Researcher: How does a nanobody grip a site made largely of nonpolar side chains on β-strands, with charged and polar groups around them? The target is ferrous iron transport protein A from a Methanophagales archaeon.

The target sequence is MGGLVIEEVRSRSIKMVEKRVGDTNTDRGPVPLTMLLPGERAKIVALGAGSGRQRHFRTMGLKEGKIVVIIATQPARGPLVIDVEGTLIAIGRGMARQILIQKI

The starting nanobody, numbered sequentially rather than by an antibody scheme, is QVQLQESGGGLVQAGGSLRLSCAVSGSVSSINLVGWYRQAPGKQREFVASISRGGTTNYRDSVKGRFTISRDNAKNTVYLQMNSLKPEDTAVYYCNAIRLSGGGNHIVGNYWGQGTQVTVSS

In silico complex, binder last:
């Protein structure tokens, strides 16, 4: 085995990142968009709390039910570039953390 | 402003290889991200691979291990090496270049090529 559990929260150029715990699924519920690995697909399930924040996200093209993919992350916890069903969006991590997704 | 020209598409048998090129010209300074996307008839365009200004690469899960994105800065050209091609890889492949704002929170330039056809026969 080598004892190494590959953390999978980053791009291919990143070594070990977080990974599922052991043999059990750790989470079947929604997680923040910032937990999605580059290249993985997920469905948006919630757009933060409060109508103002939700309106802002929807104006950017984010909507519950849409599929999102991480295209790139910036270094030093910088912004994400994401693809939401053909719409490319740059979004800061603080705001991205408020978007809940379900991996598919 | 910025022009992208794809080349290298064609017809190939399953299991074969192709190398796509994206030549980037014009105001190429400050391009933050170059990527490949593909669109099959009747389907939405989908992300394939990206390479950042710093050289970080990302791939769609279904192409990891088969496709490699790379860049030649001297030629302002980005490549997509596609190995072990499958019929489901058949699509028009598009190159895209993105310029981000100073803080990275906004796309201020979004440029697309005209596409190159890749057809993988069984």
């Amino acid at each position: 085995m080598g004892g190494l559990v590959i953390e999978e929260v980053r791009s291919r150029s990143i070594k070990m990142v977080e990974k599922r715990v052991g043999d059990t699924n750790t989470d079947r519920g929604p997680v923040p968009l910032t937990m999605l690995l580059p290249g993985e697909r997920a469905k948006i399930v919630a757009l933060g709390a409060g109508s103002g924040r939700q309106r802002h996200f929807r104006t950017m093209g984010l909507k519950e039910g849409k599929i999102v993919v991480i295209i790139a992350t910036q270094p030093a916890r910088g912004p994400l570039v994401i693809d939401v069903e053909g719409t490319l969006i740059a979004i800061g991590r603080g705001m991205a953390r408020q978007i809940l997704i379900q991996k598919i | 402003q910025v022009q992208l020209q794809e080349s290298g598409g064609g017809l190939v048998q399953a299991g074969g290889s192709l190398r796509l090129s994206c030549a980037v010209s014009g105001s190429v300074s400050s391009i933050n991200l170059v990527g490949w996307y593909r669109q099959a008839p009747g389907k939405q365009r989908e992300f394939v691979a990206s390479i950042s200004r710093g050289g970080t690469t990302n791939y769609r899960d279904s192409v990891k291990g088969r496709f490699t994105i790379s860049r030649d800065n001297a030629k302002n050209t980005v490549y997509l090496q596609m190995n072990s091609l499958k019929p489901e890889d058949t699509a028009v492949y598009y190159c895209n270049a993105i310029r981000l704002s100073g803080g990275g929170n906004h796309i201020v330039g979004n440029y697309w090529g005209q596409g190159t056809q890749v057809t993988v026969s069984s």

Modeller: It has to cover the greasy surface while satisfying any polar groups it buries. All structures and binding effects here are predictions from modelled interfaces, not measurements. At the start, binder L33 lies against target A72 and V81, F47 against I71, and Y37 against L88. In CDR3, L100 meets target Q74 and V81, and I107 meets L88 and I89. Binder S50 and N58 hydrogen-bond to the target's I71 backbone.

Researcher: Each step is compared with the baseline, the best design so far. What does N58V in CDR2 do?

Modeller: It is predicted to be strongly deleterious. N58 rests on target P38 besides bonding to the I71 backbone, and the variant has no reliable pose. Valine's side chain cannot hydrogen-bond, which may matter in this arrangement.

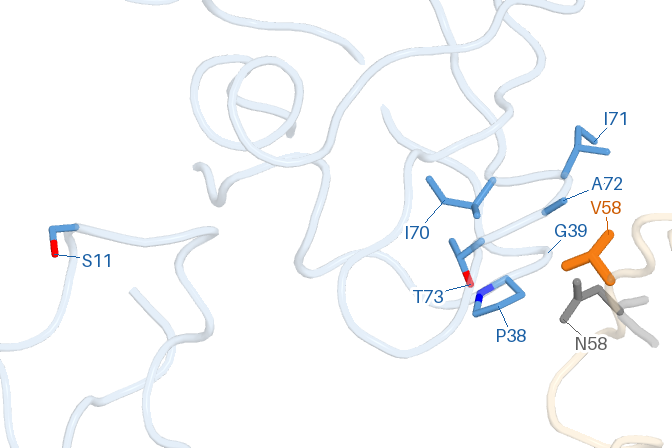
N58V near target P38, I70, I71 and A72, with the old side chain gray, the new one orange and the target's residues blue. Throughout, dashed lines are the polar contacts of just the one model drawn; a bond that most other predictions lack is treated as absent in the text.

Researcher: And G104D, in CDR3?

Modeller: That is a far poorer predicted binder. The glycine only grazes target P79 and A90, and with aspartate no convincing pose emerges. A carboxylate may be unwelcome beside those nonpolar residues, but the contacts don't settle the cause.

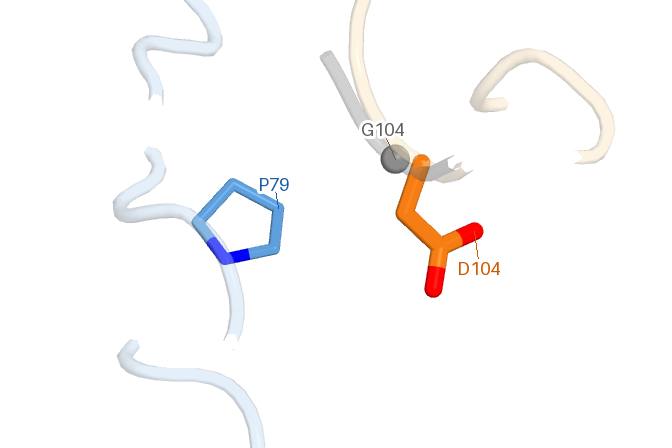
G104D beside target P79.

Researcher: What about T57A in CDR2?

Modeller: It is superior by the score and becomes the baseline. Neither threonine nor alanine keeps a steady contact with the target, so the contacts don't explain the gain.

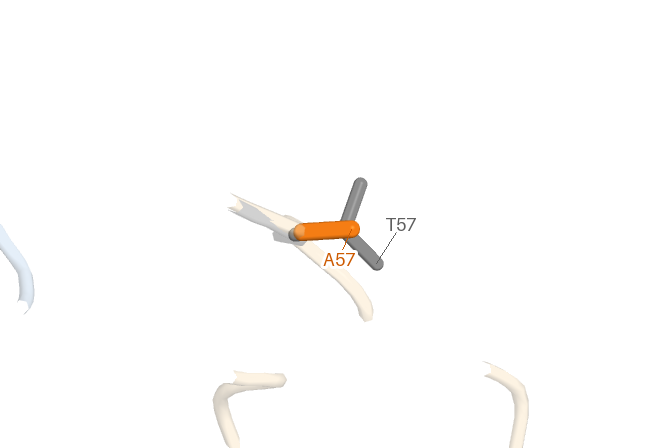
T57A, with no target residue close enough to draw.

Researcher: With A57 in place, how does the neighbouring T56R fare?

Modeller: The modelled interface deteriorates sharply. T56 has no lasting target contact, yet the arginine variant cannot be placed with confidence. It adds length and positive charge, though no particular contact accounts for the result.

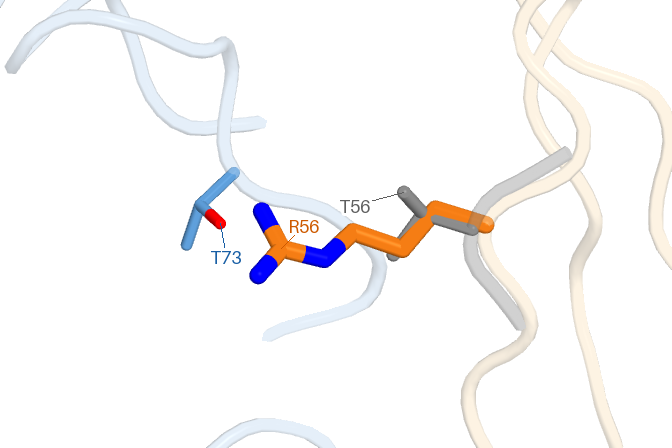
T56R near target T73, with the variant laid onto the earlier design's pose.

Researcher: And N58V on this baseline?

Modeller: Again it is predicted to weaken binding greatly. N58 still supplies the P38 contact and the bond to the target's I71 backbone, and valine again leaves the pose uncertain. The baseline keeps only T57A.

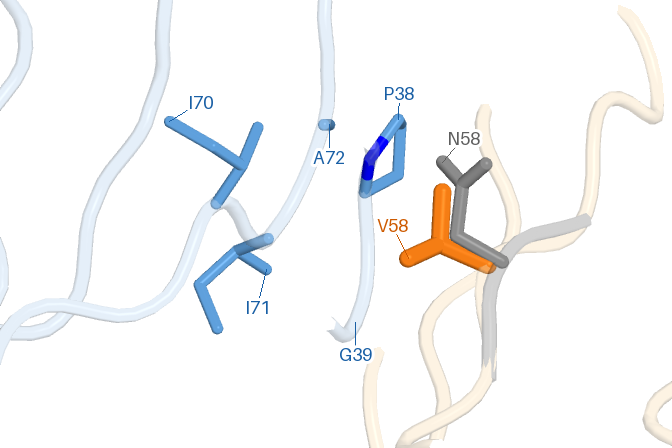
N58V near target P38, I71 and A72, with the variant laid onto the earlier design's pose.

Researcher: What happens with H106I in CDR3?

Modeller: It is predicted to be neutral and is not kept. Both side chains just brush target A90, probably too lightly for the extra hydrophobicity to count.

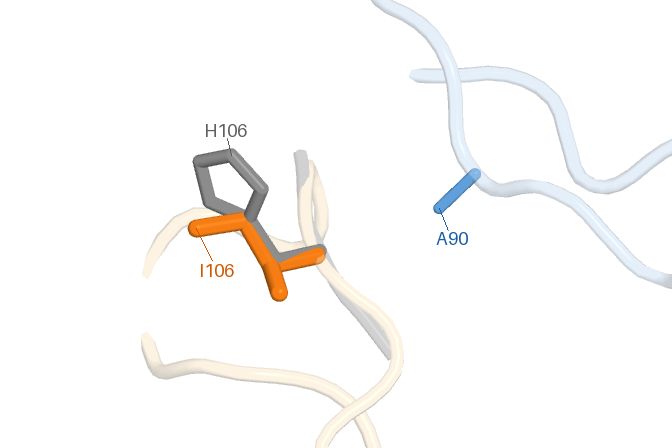
H106I beside target A90.

Researcher: How about N96M, at the base of CDR3?

Modeller: The modelled interface improves, and M96 joins the baseline. Asparagine hardly reaches target L88, whereas methionine packs against it, and a flexible nonpolar chain is a plausible partner for leucine. Other contacts shift too. Binder Y37 leaves L88 to lie against target D83 and hydrogen-bond with it, L33 trades target V81 for I71, and N58 loses its backbone bond. The gain may reflect this whole rearrangement.

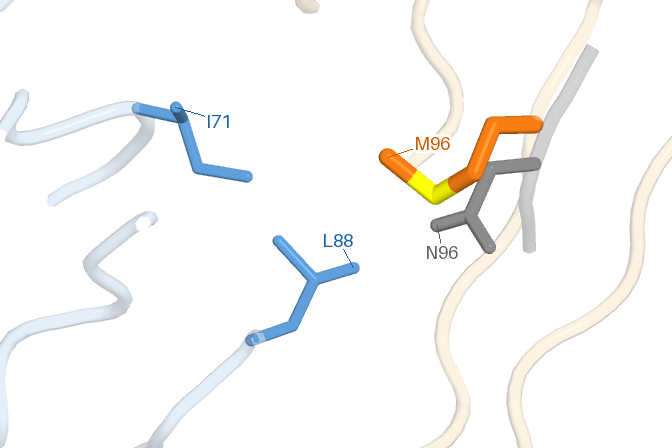
N96M with target I71 and L88.

Researcher: What does T56R do alongside M96?

Modeller: Here it is level by the score, so T56 stays. Arginine lightly touches target T73 and P75, where threonine has no steady partner. The same change was very costly before N96M, so its effect seems to depend on the rest of the interface.

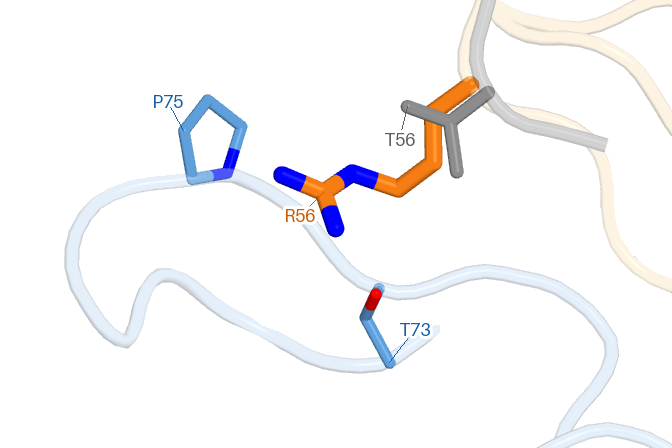
T56R near target T73 and P75.

Researcher: And N105P in CDR3?

Modeller: That is far inferior by the score. Asparagine skims target P79, A90 and G92. Proline settles against P79 alone, and binder L100 loses target V81. Proline restricts the backbone and removes its NH, so it may distort the loop.

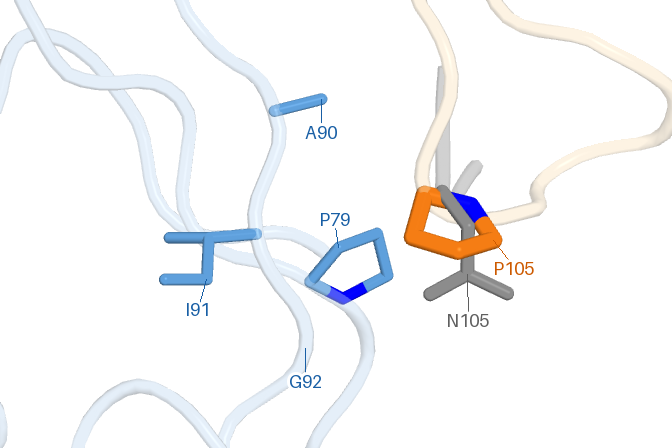
N105P with target P79, A90 and G92.

Researcher: What about T56R, N58V, G102P and H106I together?

Modeller: The combination is predicted to strengthen binding, and all four enter the baseline. V58 keeps the contact with target P38 and adds packing on I71. R56 grazes T73 and P75, I106 grazes A90 as histidine did, and CDR3 position 102 has no steady contact before or after. No single change can take the credit. Valine may be acceptable now because N58 had already lost its hydrogen bond with N96M.

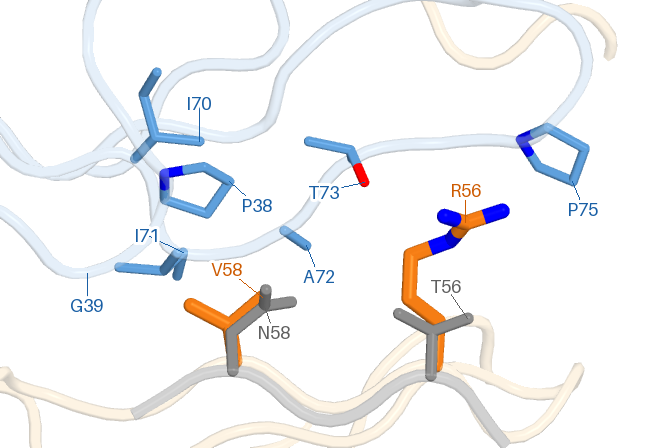
N58V and T56R, two of the changes in this step, near target P38, I71, T73 and P75.

Researcher: How do L33M in CDR1, Y59F in CDR2, and G103S and N105Y in CDR3 fare as a set?

Modeller: They make neither a better nor a poorer predicted binder, and none is kept. M33 covers target I71 and A72 just as leucine does. Position 59 stays in light contact with P38 and G39, and 103 with P79. Y105 packs against P79 and G92, which asparagine only skims, without a net gain. Opposing effects could be hidden within the set.

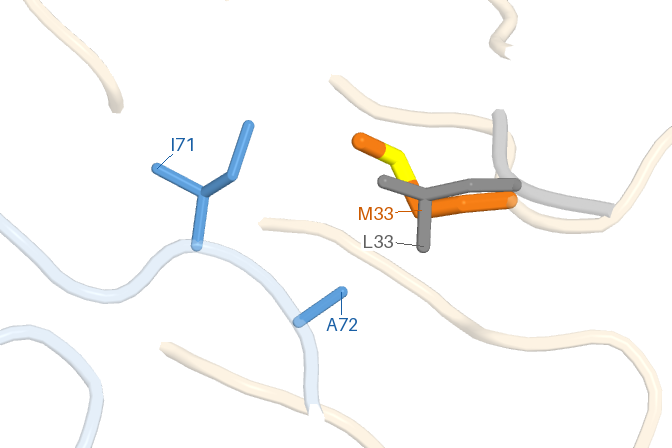
L33M, one of the changes in this step, with target I71 and A72.

Researcher: And N110P, late in CDR3?

Modeller: It is predicted to be neutral. Proline turns a glancing contact with target L88 into packing, and binder I107 picks up A90. L88 already has nonpolar partners, so more may add little. N110 stays.

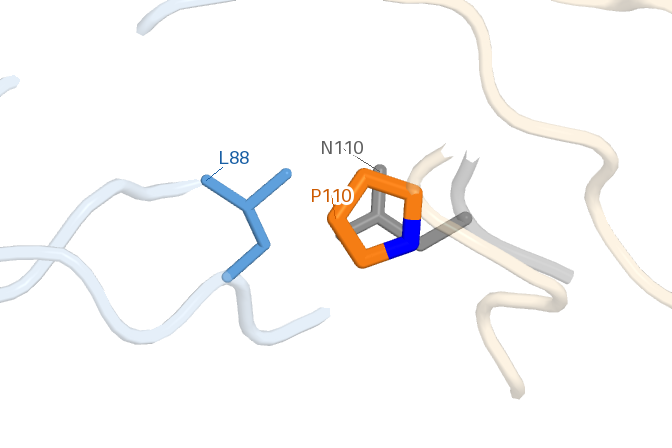
N110P beside target L88.

Researcher: What does L100K do in CDR3?

Modeller: The modelled interface deteriorates. Leucine sits against target V81, while lysine only brushes V81 and Q74. Binder G104 also loses a backbone hydrogen bond that it makes to Q74 in this baseline, although I107 gains A90. A charged tip probably suits this nonpolar spot less well, so L100 remains.

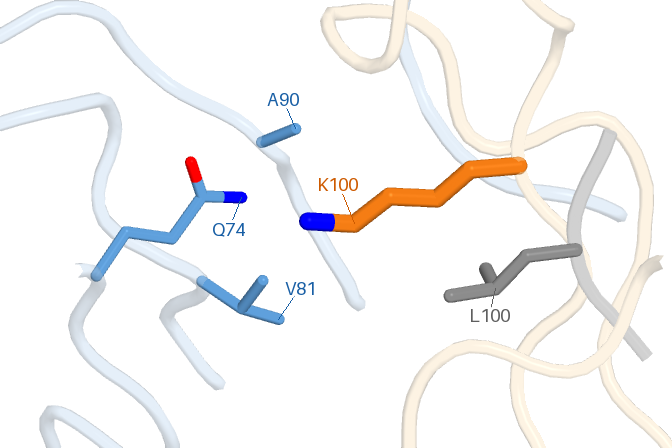
L100K with target Q74, V81 and A90.

Researcher: And G104R?

Modeller: Predicted binding is essentially unchanged, and glycine stays. The backbone bond to target Q74 goes, arginine finds no steady partner, and binder L100 slips off V81. Those losses are tolerated here, so on their own they may not explain the costs of N105P and L100K.

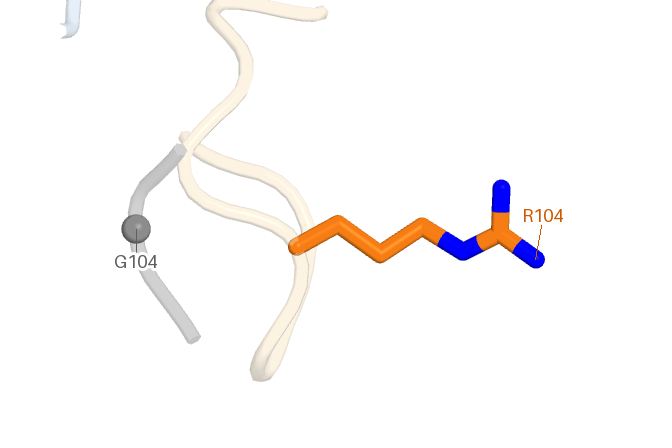
G104R, with the old binder laid onto the new pose and no target residue close enough to draw.

Researcher: What about M96W?

Modeller: It is a poorer predicted binder, so M96 stays. Tryptophan meets target I71 in place of methionine's partner L88, and binder L33 loses I71. The rigid ring seems to displace a neighbour while giving up its own position's contact.

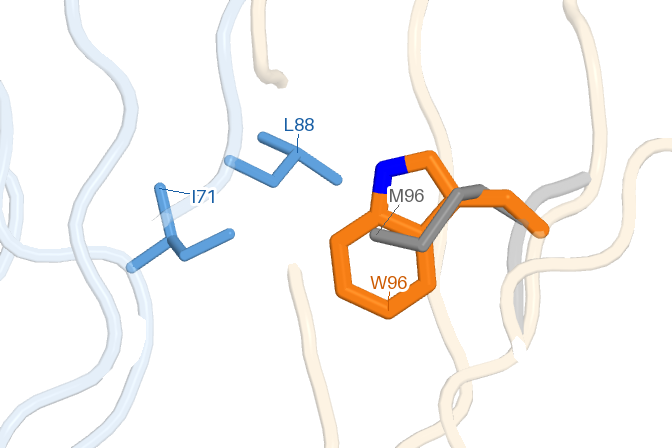
M96W with target I71 and L88.

Researcher: Suppose R56T, A57T, V58N and I106H restore those starting residues together?

Modeller: That is predicted to be deleterious, and the baseline holds. N58 keeps target P38 but lacks valine's packing on I71, and its backbone bond does not return. T56 grazes T73 without reaching P75, while 57 stays out of contact and 106 still brushes A90. The restored residues are worse as a group, but their shares can't be separated.

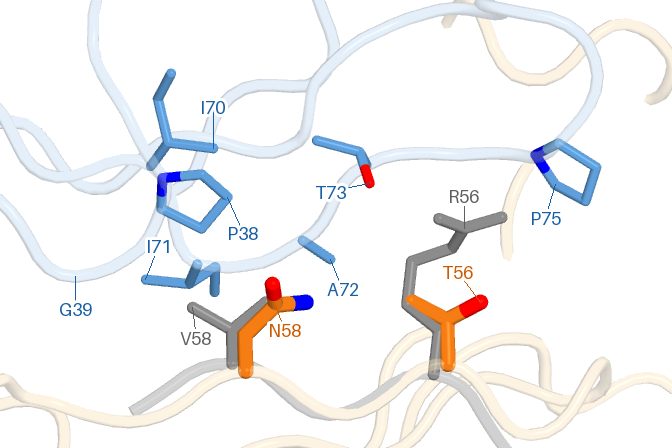
V58N and R56T, two of the changes in this step, near target P38, I71, T73 and P75.

Researcher: How does S50Y in CDR2 fare?

Modeller: It is predicted to weaken binding drastically and is dropped. Serine hydrogen-bonds to the target's I71 backbone, and tyrosine yields no trustworthy pose. Both carry a hydroxyl, but tyrosine holds it much farther out, on a ring that probably cannot fit so near the strand.

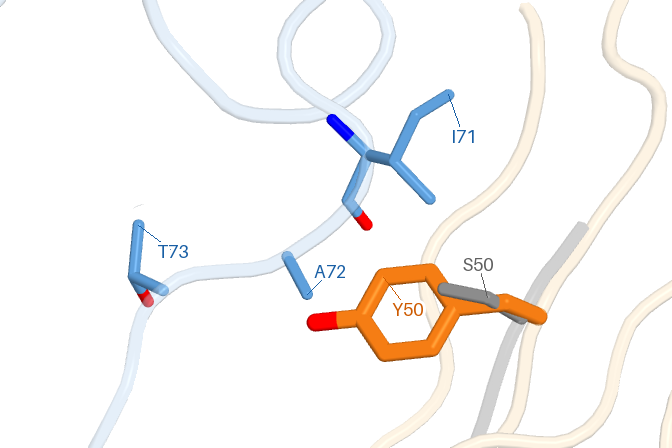
S50Y with target I71, A72 and T73.

Researcher: And G104H?

Modeller: It ties by the score, so G104 remains. Histidine hydrogen-bonds to target Q74, as glycine's backbone does, and packs against Q74 and P79. Since arginine is tolerated too, size alone is unlikely to explain the G104D result. Negative charge might, but that step used a different baseline.

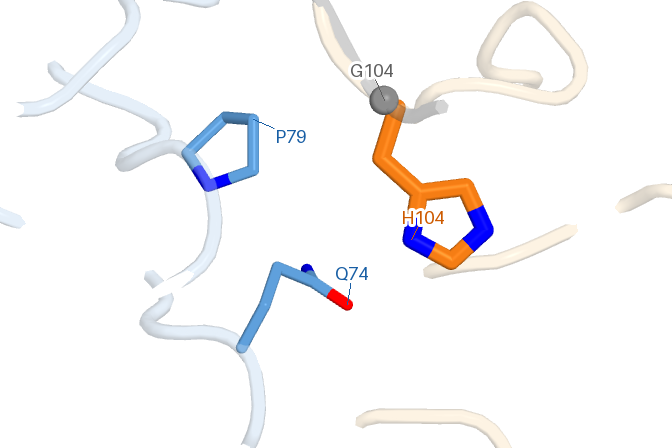
G104H with target Q74 and P79.

Researcher: Which design comes out best overall?

Modeller: The one carrying T56R, T57A, N58V, N96M, G102P and H106I. It is a far better predicted binder than the start, with a confidently modelled interface.

Its sequence is QVQLQESGGGLVQAGGSLRLSCAVSGSVSSINLVGWYRQAPGKQREFVASISRGGRAVYRDSVKGRFTISRDNAKNTVYLQMNSLKPEDTAVYYCMAIRLSPGGNIIVGNYWGQGTQVTVSS

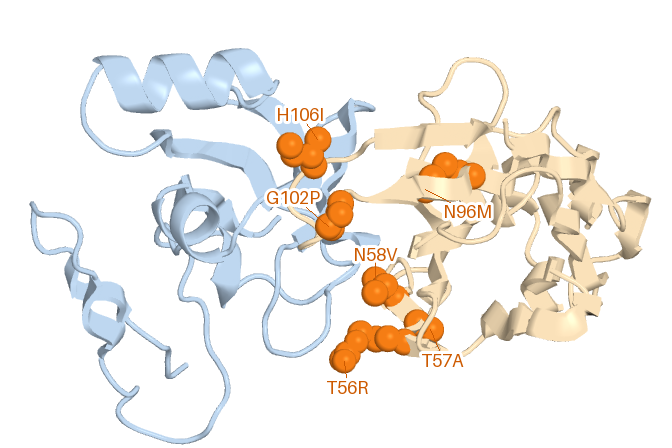
The whole final complex, with the target pale blue, the binder pale orange and side chains that differ from the start as orange spheres.

Researcher: So what does this target want from a binder?

Modeller: The predictions favor nonpolar cover for its strands. Binder L33, F47 and V58 gather around target I71, while M96, I98 and I107 cover L88, and L100 meets V81. Position 96 does better with flexible methionine than with asparagine or tryptophan, and 100 with leucine than with lysine. Among the polar contacts, small S50 bonds to the target's I71 backbone and Y37 to D83. Alanine is favored at 57 for no visible reason.

The predictions argue against a bulky ring at 50, proline at 105 and, at least in the starting design, aspartate at 104. Extra packing from 104 or 110 brings no predicted gain. Binder R60 and D61 remain near like charges on target R41 and E40, an untested mismatch. Arginine at 56 and valine at 58 are very costly as single changes before M96, and are favored only within a combination that follows it.